# Mutating a minibinder against an Agromyces PKD domain-containing protein

The surface that the minibinder covered on its target, a PKD domain-containing protein from Agromyces, centered on an exposed β-strand. Aromatic and aliphatic side chains formed a patch along it, with acidic residues close by.

Target sequence: MPENCSPLNAALCATEPTPPEDPAAPAPSVTVTLRDIASFIPAKPGNEMEPGGWAVEDLPANFVAEASAQVVSGTLLGRPADVRFTPVAFRWRHSDGGVVESGAPGETWAALGQREFTPTGTSHVYAESGEYTVTLEAVLRAEYRFGGSGWRSIAGTLAVAGDPQRVLVGEFDTVLTNGDCNANPSGPGC

Starting binder, 65 residues: MLRTRFRYRGESVDLDIAPSDDGVREVTAELPLPDEPDAYLEITVRVDFRPDDYVQRFSVEKLPR

A model of the two together, with the target as the first chain:
């Protein structure tokens, strides 16, 4: 047999006309890649902000991702197929240069049992007043199936970005007004 | 007065709320944006006065003229 057609390398021996020596042998594995599923478009993630659309300079603002597993149907390698996208990580990109990464989507301050404007695993602090943007990326793994088969994993991950969201950063201070304290010594903050 | 001062990019506005025995008070103010004359910020302070304390909530929104 030619060197390329050995019993240990049967892929190069496919020229024989006789019936296959072992027709029960498993088919060569086909590796579905992320490129193969490029036509399957996952939905953009959502991002909730606390406070809504604004922040206090030098205090944490809290960000909570909205993304879940999703199934997209389409054609894969010429066959009807489903692809399931599952979030496995999240990135918040802030226009001040900050990047926050988490394996979890985050939680509201209330759900965490925390006071407002305290740090969370998905919070960010803006050091200067101004207008910024935040963009959430959901990092997804993918699985595929043909018909009613079980899910098969696809190596690697892909990132899907949500729409950029505006964050207005300002300062709030509560102060006493001298007129009120002189006229009403028992007023708030006197 | 319970005075809340909001500052943003060199501009400021004060929102004053007179004390009350109880109940909710809300004050809204506009902050001009010199670099964006077709927009402004609307700032709202809401205070829920209670017998022994009060709770403040703030909001800020950019609105067209």

All structures and binding outcomes here were predicted computationally, not measured.

The binder's first strand paired with the target's through backbone hydrogen bonds to Glu171, Asp173 and Val175, while its fifth strand lay against target Trp54 and Phe172. Each variant was made by mutating the best binder so far, called the reference, and was compared with it.

## M1R

Binder Met1, at the start of the first strand, only grazed target Val175 and Thr177. Built from the starting design, the M1R variant was predicted to be a far weaker binder. It could not be placed reliably on the target, and methionine's slight contacts did not explain why.

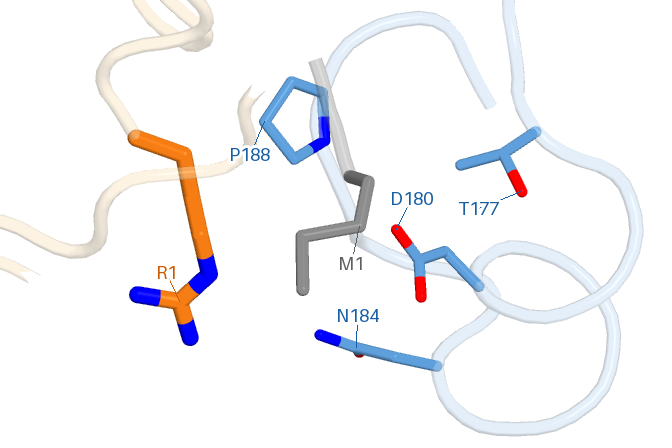
M1R laid onto the reference pose, with the old side chain gray, the new one orange, and target Thr177, Asp180, Asn184 and Pro188 blue. These views use one predicted model apiece and draw its polar contacts as dashes; the description keeps to bonds found in a majority of the models.

## V60E

Val60, in the binder's fifth strand, rested on target Trp54 and Phe172. Once V60E was made, the binder was expected to grip far more loosely than the reference. No dependable pose emerged. Burying a carboxylate against two aromatic rings probably cost it its hydration without supplying a partner charge.

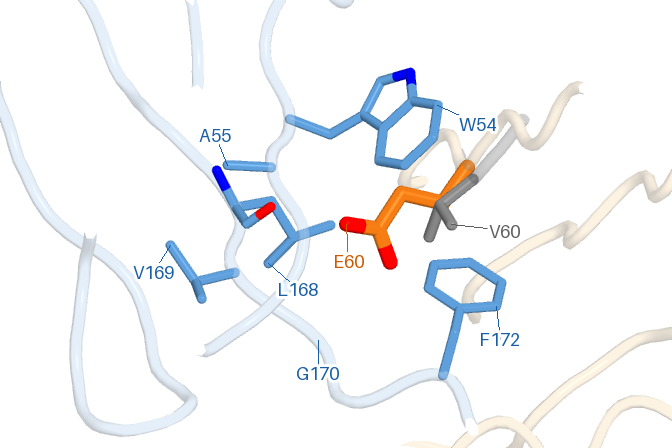
V60E beside target Trp54, Leu168 and Phe172.

## K62R

Further along that strand, binder Lys62 formed a salt bridge with target Glu131 and lay against the like-charged Arg166. Following K62R, the complex showed essentially unchanged predicted binding, and lysine was kept. Arginine preserved both the salt bridge and the proximity to target Arg166, suggesting that either positive side chain could serve.

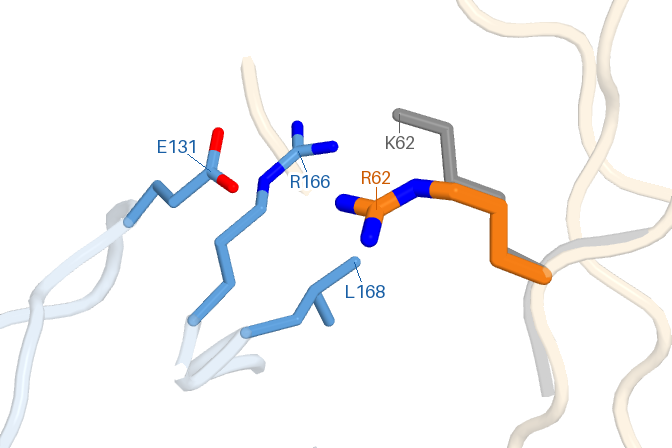
K62R near target Glu131, Arg166 and Leu168, with the old binder laid onto the new pose.

## F6V and Y8I

In the binder's first strand, Phe6 covered target Gly170 and Phe172, while Tyr8 lay on target Gly130 and Val169 and hydrogen-bonded to the Glu131 backbone. Modelled binding with F6V and Y8I worsened greatly, leaving the pose uncertain. Glycines leave room that a partner's ring can fill, and the smaller replacements may have fallen short, though their effects could not be separated.

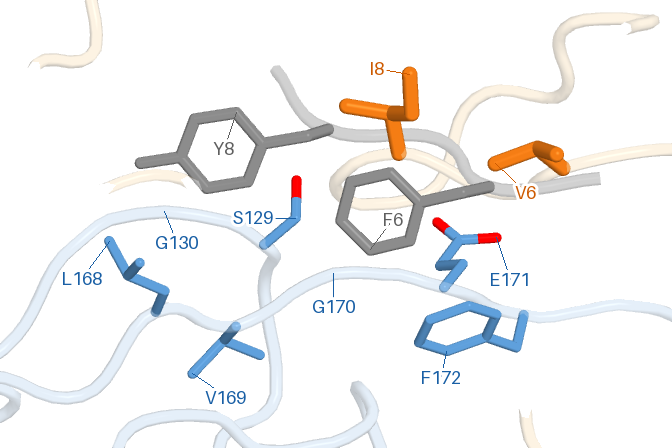
F6V and Y8I laid onto the reference pose near target Gly130, Val169, Gly170 and Phe172.

## R5L

Binder Arg5 joined the strand pairing through a backbone hydrogen bond with target Asp173. The R5L variant was predicted to be the stronger binder and became the reference.

Leucine kept that bond, and elsewhere binder Leu41 and Val60 gained contact with target Leu168. The new side chain added no target contact itself, so the benefit may have been indirect.

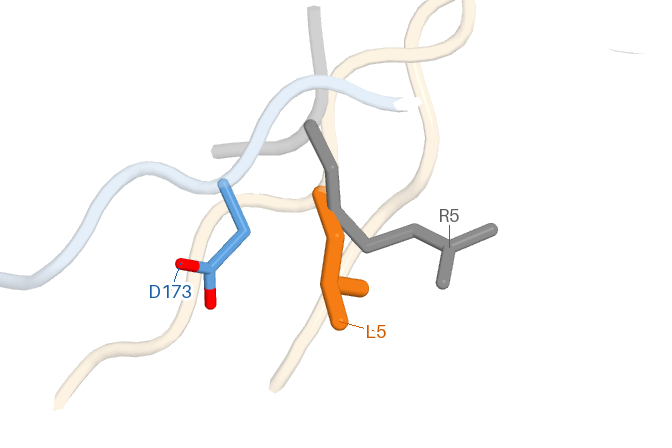
R5L opposite target Asp173.

## K62I

In the new reference, binder Lys62 paired with target Glu131 and leaned on Arg166 and Leu168. Once K62I was made, the computed grip was far looser, with no trustworthy placement. Isoleucine could offer packing but no charge. Together with the tolerated arginine, this suggested that the salt bridge mattered.

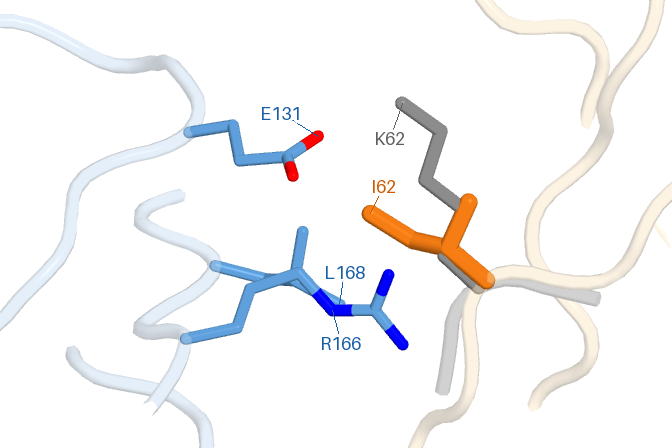
K62I laid onto the reference pose near target Glu131, Arg166 and Leu168.

## Y8T

Binder Tyr8 spanned target Gly130 and Val169 and reached the backbone of Glu131. Following Y8T, the complex showed impaired predicted binding. Threonine hydrogen-bonded to the target's Val169 backbone, and binder Arg9 traded a bond to target Ser129 for a salt bridge with Glu131. These polar contacts apparently could not replace the ring's broad coverage.

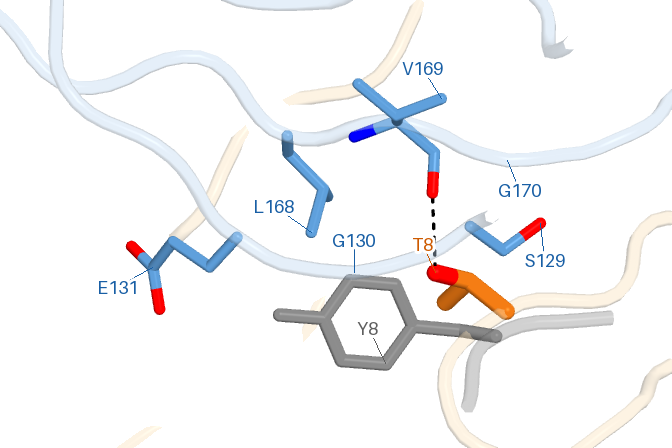
Y8T beside target Gly130, Glu131 and Val169.

## Q56R

Gln56, in the binder's fifth strand, made only glancing contact with target Thr174. Predicted binding with Q56R worsened. Arginine both packed against that threonine and hydrogen-bonded to it, but binder Leu41 and Val60 lost target Leu168, and binder Tyr8 lost its bond to target Glu131. The local gain may have cost the binder its fit elsewhere.

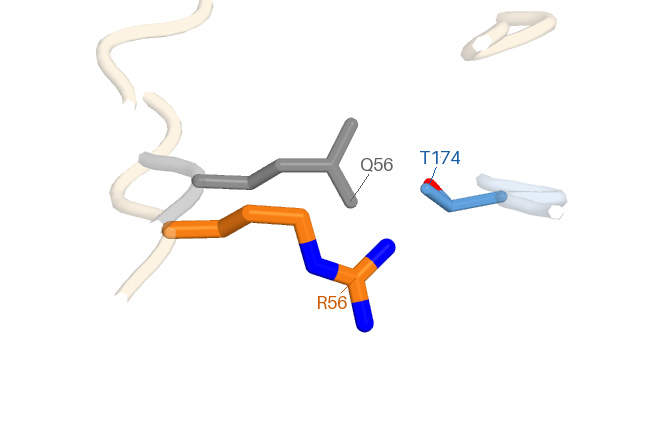
Q56R beside target Thr174.

## Y8H and L41V

Binder Tyr8 lay over target Gly130 and Val169, and Leu41, in the binder's fourth strand, touched target Leu168. The variant carrying Y8H and L41V was modelled as the weaker binder.

Both new side chains contacted target Leu168. Histidine also covered target Gly130, but gave up the Glu131 bond and exchanged packing on Val169 for a bond to its backbone. The smaller ring may have fitted less well, although L41V could also have been responsible.

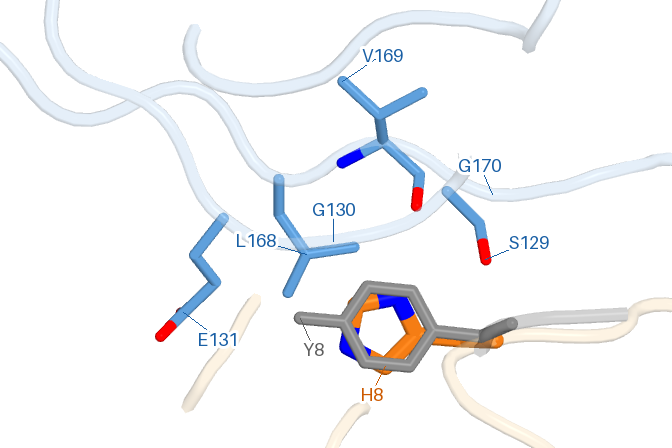
Y8H among target Gly130, Glu131, Leu168 and Val169.

## R57K

From the fifth strand, binder Arg57 formed a salt bridge with Glu116 in a target loop. Once R57K was made, the binder was expected to grip about as tightly as the reference, which stayed in place. Lysine maintained the bridge, and that seemed sufficient even though binder Leu41 and Val60 slipped off target Leu168.

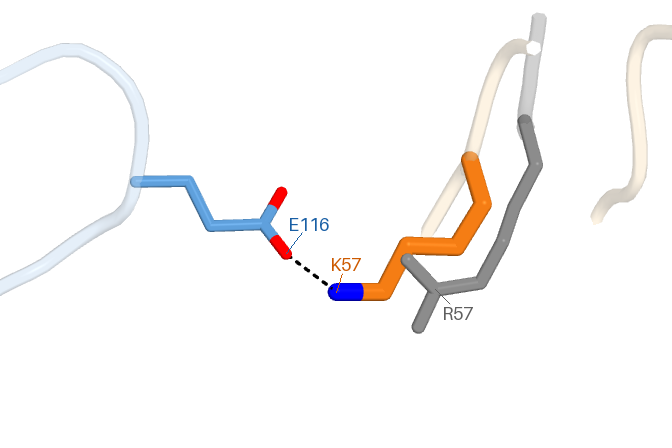
R57K beside target Glu116.

## L41I and K62V

Binder Leu41 and Lys62 both touched target Leu168, with the lysine also contacting Arg166 and bridging to Glu131. Following L41I and K62V, the complex showed severely impaired computed binding.

Isoleucine made no lasting target contact, and valine only brushed target Arg166 and Leu168. A new salt bridge between binder Glu36 and target Arg166 evidently did not compensate. Losing lysine's charge was again a plausible cause, though the two mutations were not separated.

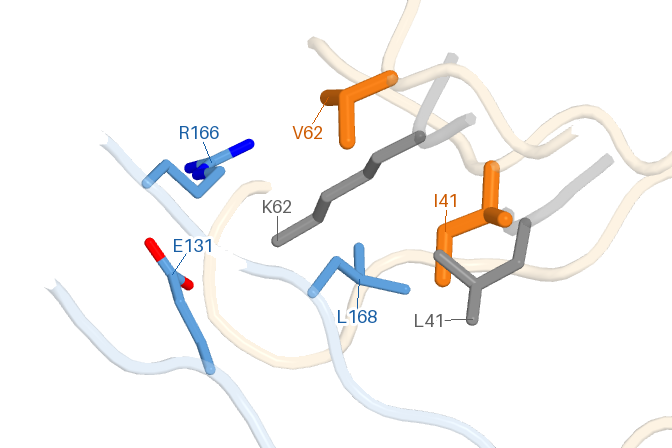
L41I and K62V near target Glu131, Arg166 and Leu168.

## R57M and F58E

Binder Arg57 paired with target Glu116, and its neighbor Phe58 sat against target Trp54 and Phe172. Predicted binding with R57M and F58E worsened. Methionine settled on those two target rings, glutamate scarcely reached Trp54, and binder Gln56 picked up a hydrogen bond to target Glu116. This rearrangement probably made up only partly for losing both a salt bridge and an aromatic ring.

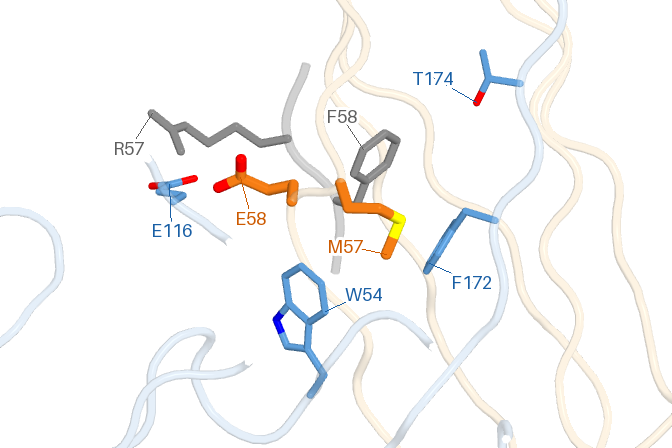
R57M and F58E with target Trp54, Glu116, Phe172 and Thr174.

## T4V

Thr4, in the binder's first strand, touched target Phe172 and hydrogen-bonded to Thr174. The T4V variant was predicted to be a much weaker binder, and its position was unresolved. Valine resembles threonine in shape but lacks the hydroxyl. The missing hydrogen bond may have mattered in this particular sequence, but there were no reliable contacts to confirm it.

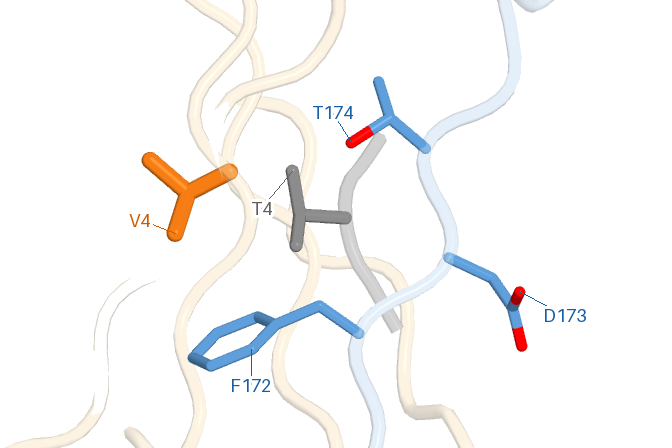
T4V laid onto the reference pose near target Phe172, Asp173 and Thr174.

## F6I

Binder Phe6 lay across target Gly170 and Phe172. Once F6I was made, the modelled grip was far looser, and no convincing complex formed. As with the earlier valine at this position, a branched aliphatic side chain probably could not replace a flat ring over the glycine.

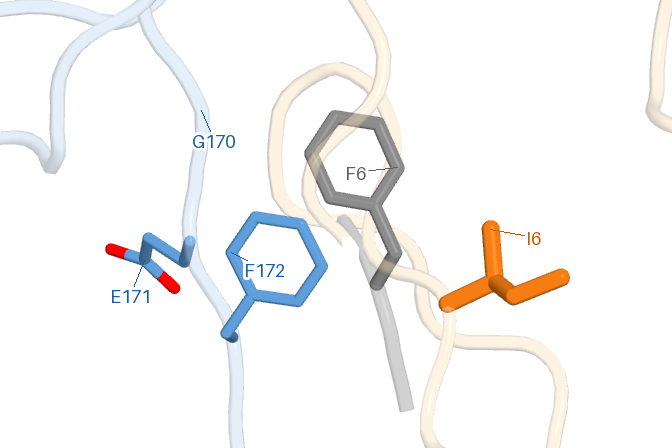
F6I laid onto the reference pose near target Gly170, Glu171 and Phe172.

## F58W

Binder Phe58 contacted target Trp54 and Phe172. Following F58W, the complex showed improved predicted binding, and this variant, which also carried R5L, became the reference.

Tryptophan stayed on target Phe172 and exchanged Trp54 for Val56, Leu59 and Phe117, while the backbone of binder Val60 gained a hydrogen bond to target Trp54. The larger ring probably filled more of the hydrophobic patch, outweighing contacts that binder Tyr8 and Arg9 lost with target Ser129 through Glu131.

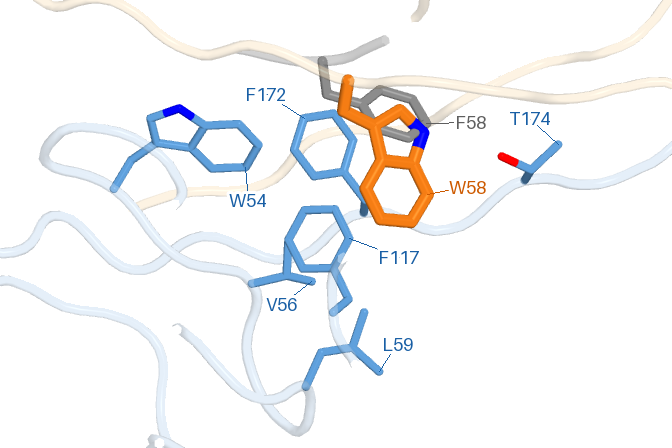
F58W among target Trp54, Val56, Leu59, Phe117 and Phe172.

## R57N

Binder Arg57 still bridged to target Glu116. Computed binding with R57N worsened. Asparagine hydrogen-bonded to the same glutamate, while binder Trp58 shifted from target Leu59 toward Trp54. Since lysine had been tolerated, the position seemed to prefer a long, positive side chain over a short, neutral one.

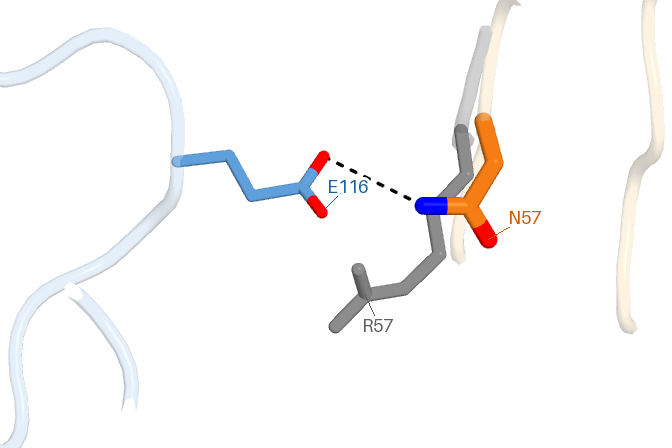
R57N beside target Glu116.

## T4V and S59N

Binder Thr4 contacted target Phe172 and bonded to Thr174, while Ser59, in the binder's fifth strand, only skimmed target Trp54 and Phe172. The variant combining T4V and S59N was predicted to be by far the weaker binder. It had no reliable pose. The result resembled that of T4V alone, leaving the effect of S59N unknown.

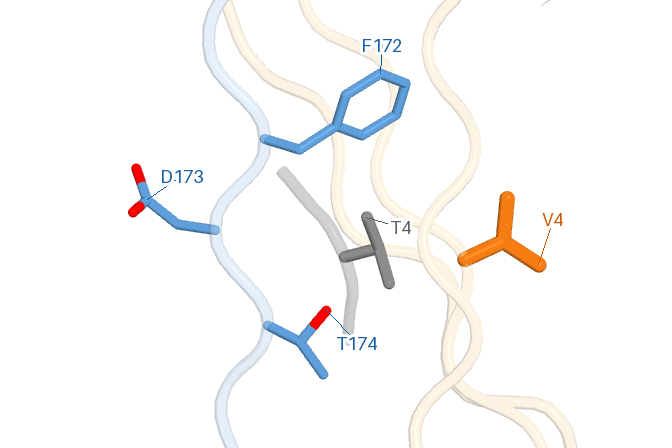
T4V in the double variant, laid onto the reference pose near target Phe172, Asp173 and Thr174.

## T4V and L5N

Binder Thr4 engaged target Phe172 and Thr174, and the adjacent Leu5 shared a backbone hydrogen bond with target Asp173. Once T4V and L5N were made, the binder was expected to grip more tightly than the reference, and both mutations were kept.

Valine packed against target Phe172 and Thr174, and asparagine preserved the backbone bond. These contacts did not explain why T4V fared so differently here. Its effect may have depended on its neighbor, but L5N was never tried alone, so neither mutation could take the credit.

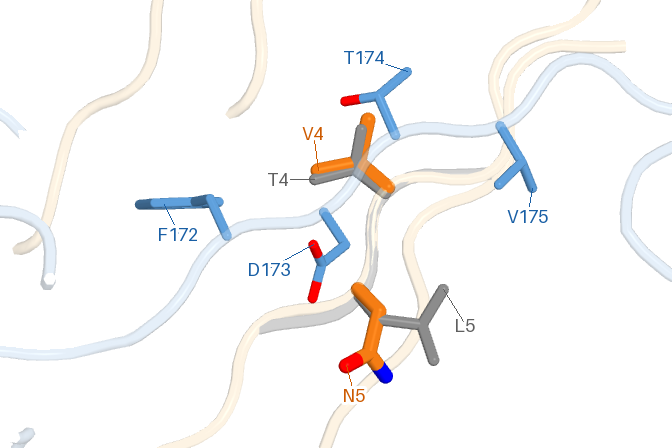
T4V and L5N along target Phe172, Asp173, Thr174 and Val175.

## The final design and what the target favored

That last variant was the best overall. It differed from the start by T4V, R5N and F58W, had a confidently modelled interface, and was predicted to bind far better.

Final binder: MLRVNFRYRGESVDLDIAPSDDGVREVTAELPLPDEPDAYLEITVRVDFRPDDYVQRWSVEKLPR

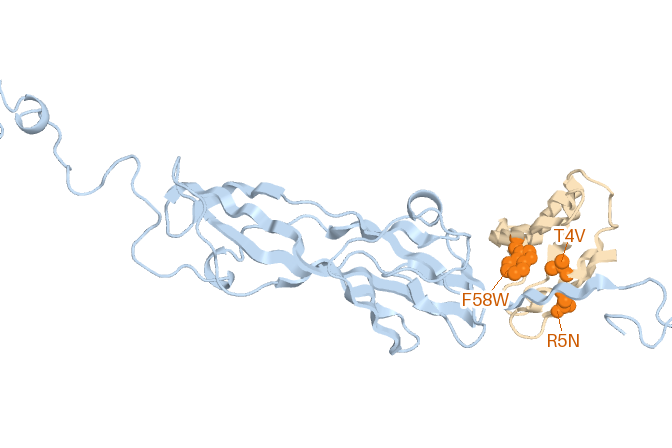
The final complex, with the target pale blue, the binder pale orange, and side chains that differ from the start as orange spheres.

The predictions favored a binder strand paired along the target, ultimately through the backbones of binder positions 1, 3, 5 and 7, with Arg7 also bridging to target Glu171 and Asp173. They favored the rings of binder Phe6 and Tyr8 over the target's glycines. On the hydrophobic patch around target Phe172, they preferred tryptophan at binder position 58, with the nonpolar Val60 nearby. Binder positions 57 and 62 did best with lysine or arginine, facing target Glu116 and Glu131 respectively.

Within the binder, the predictions argued against shrinking the rings at positions 6 and 8, removing either flanking positive charge, or placing arginine at 1 or 56. Glutamate was disfavored at 60, and probably at 58. Valine at position 4 was favored only alongside Asn5, so those two residues were best treated as a pair.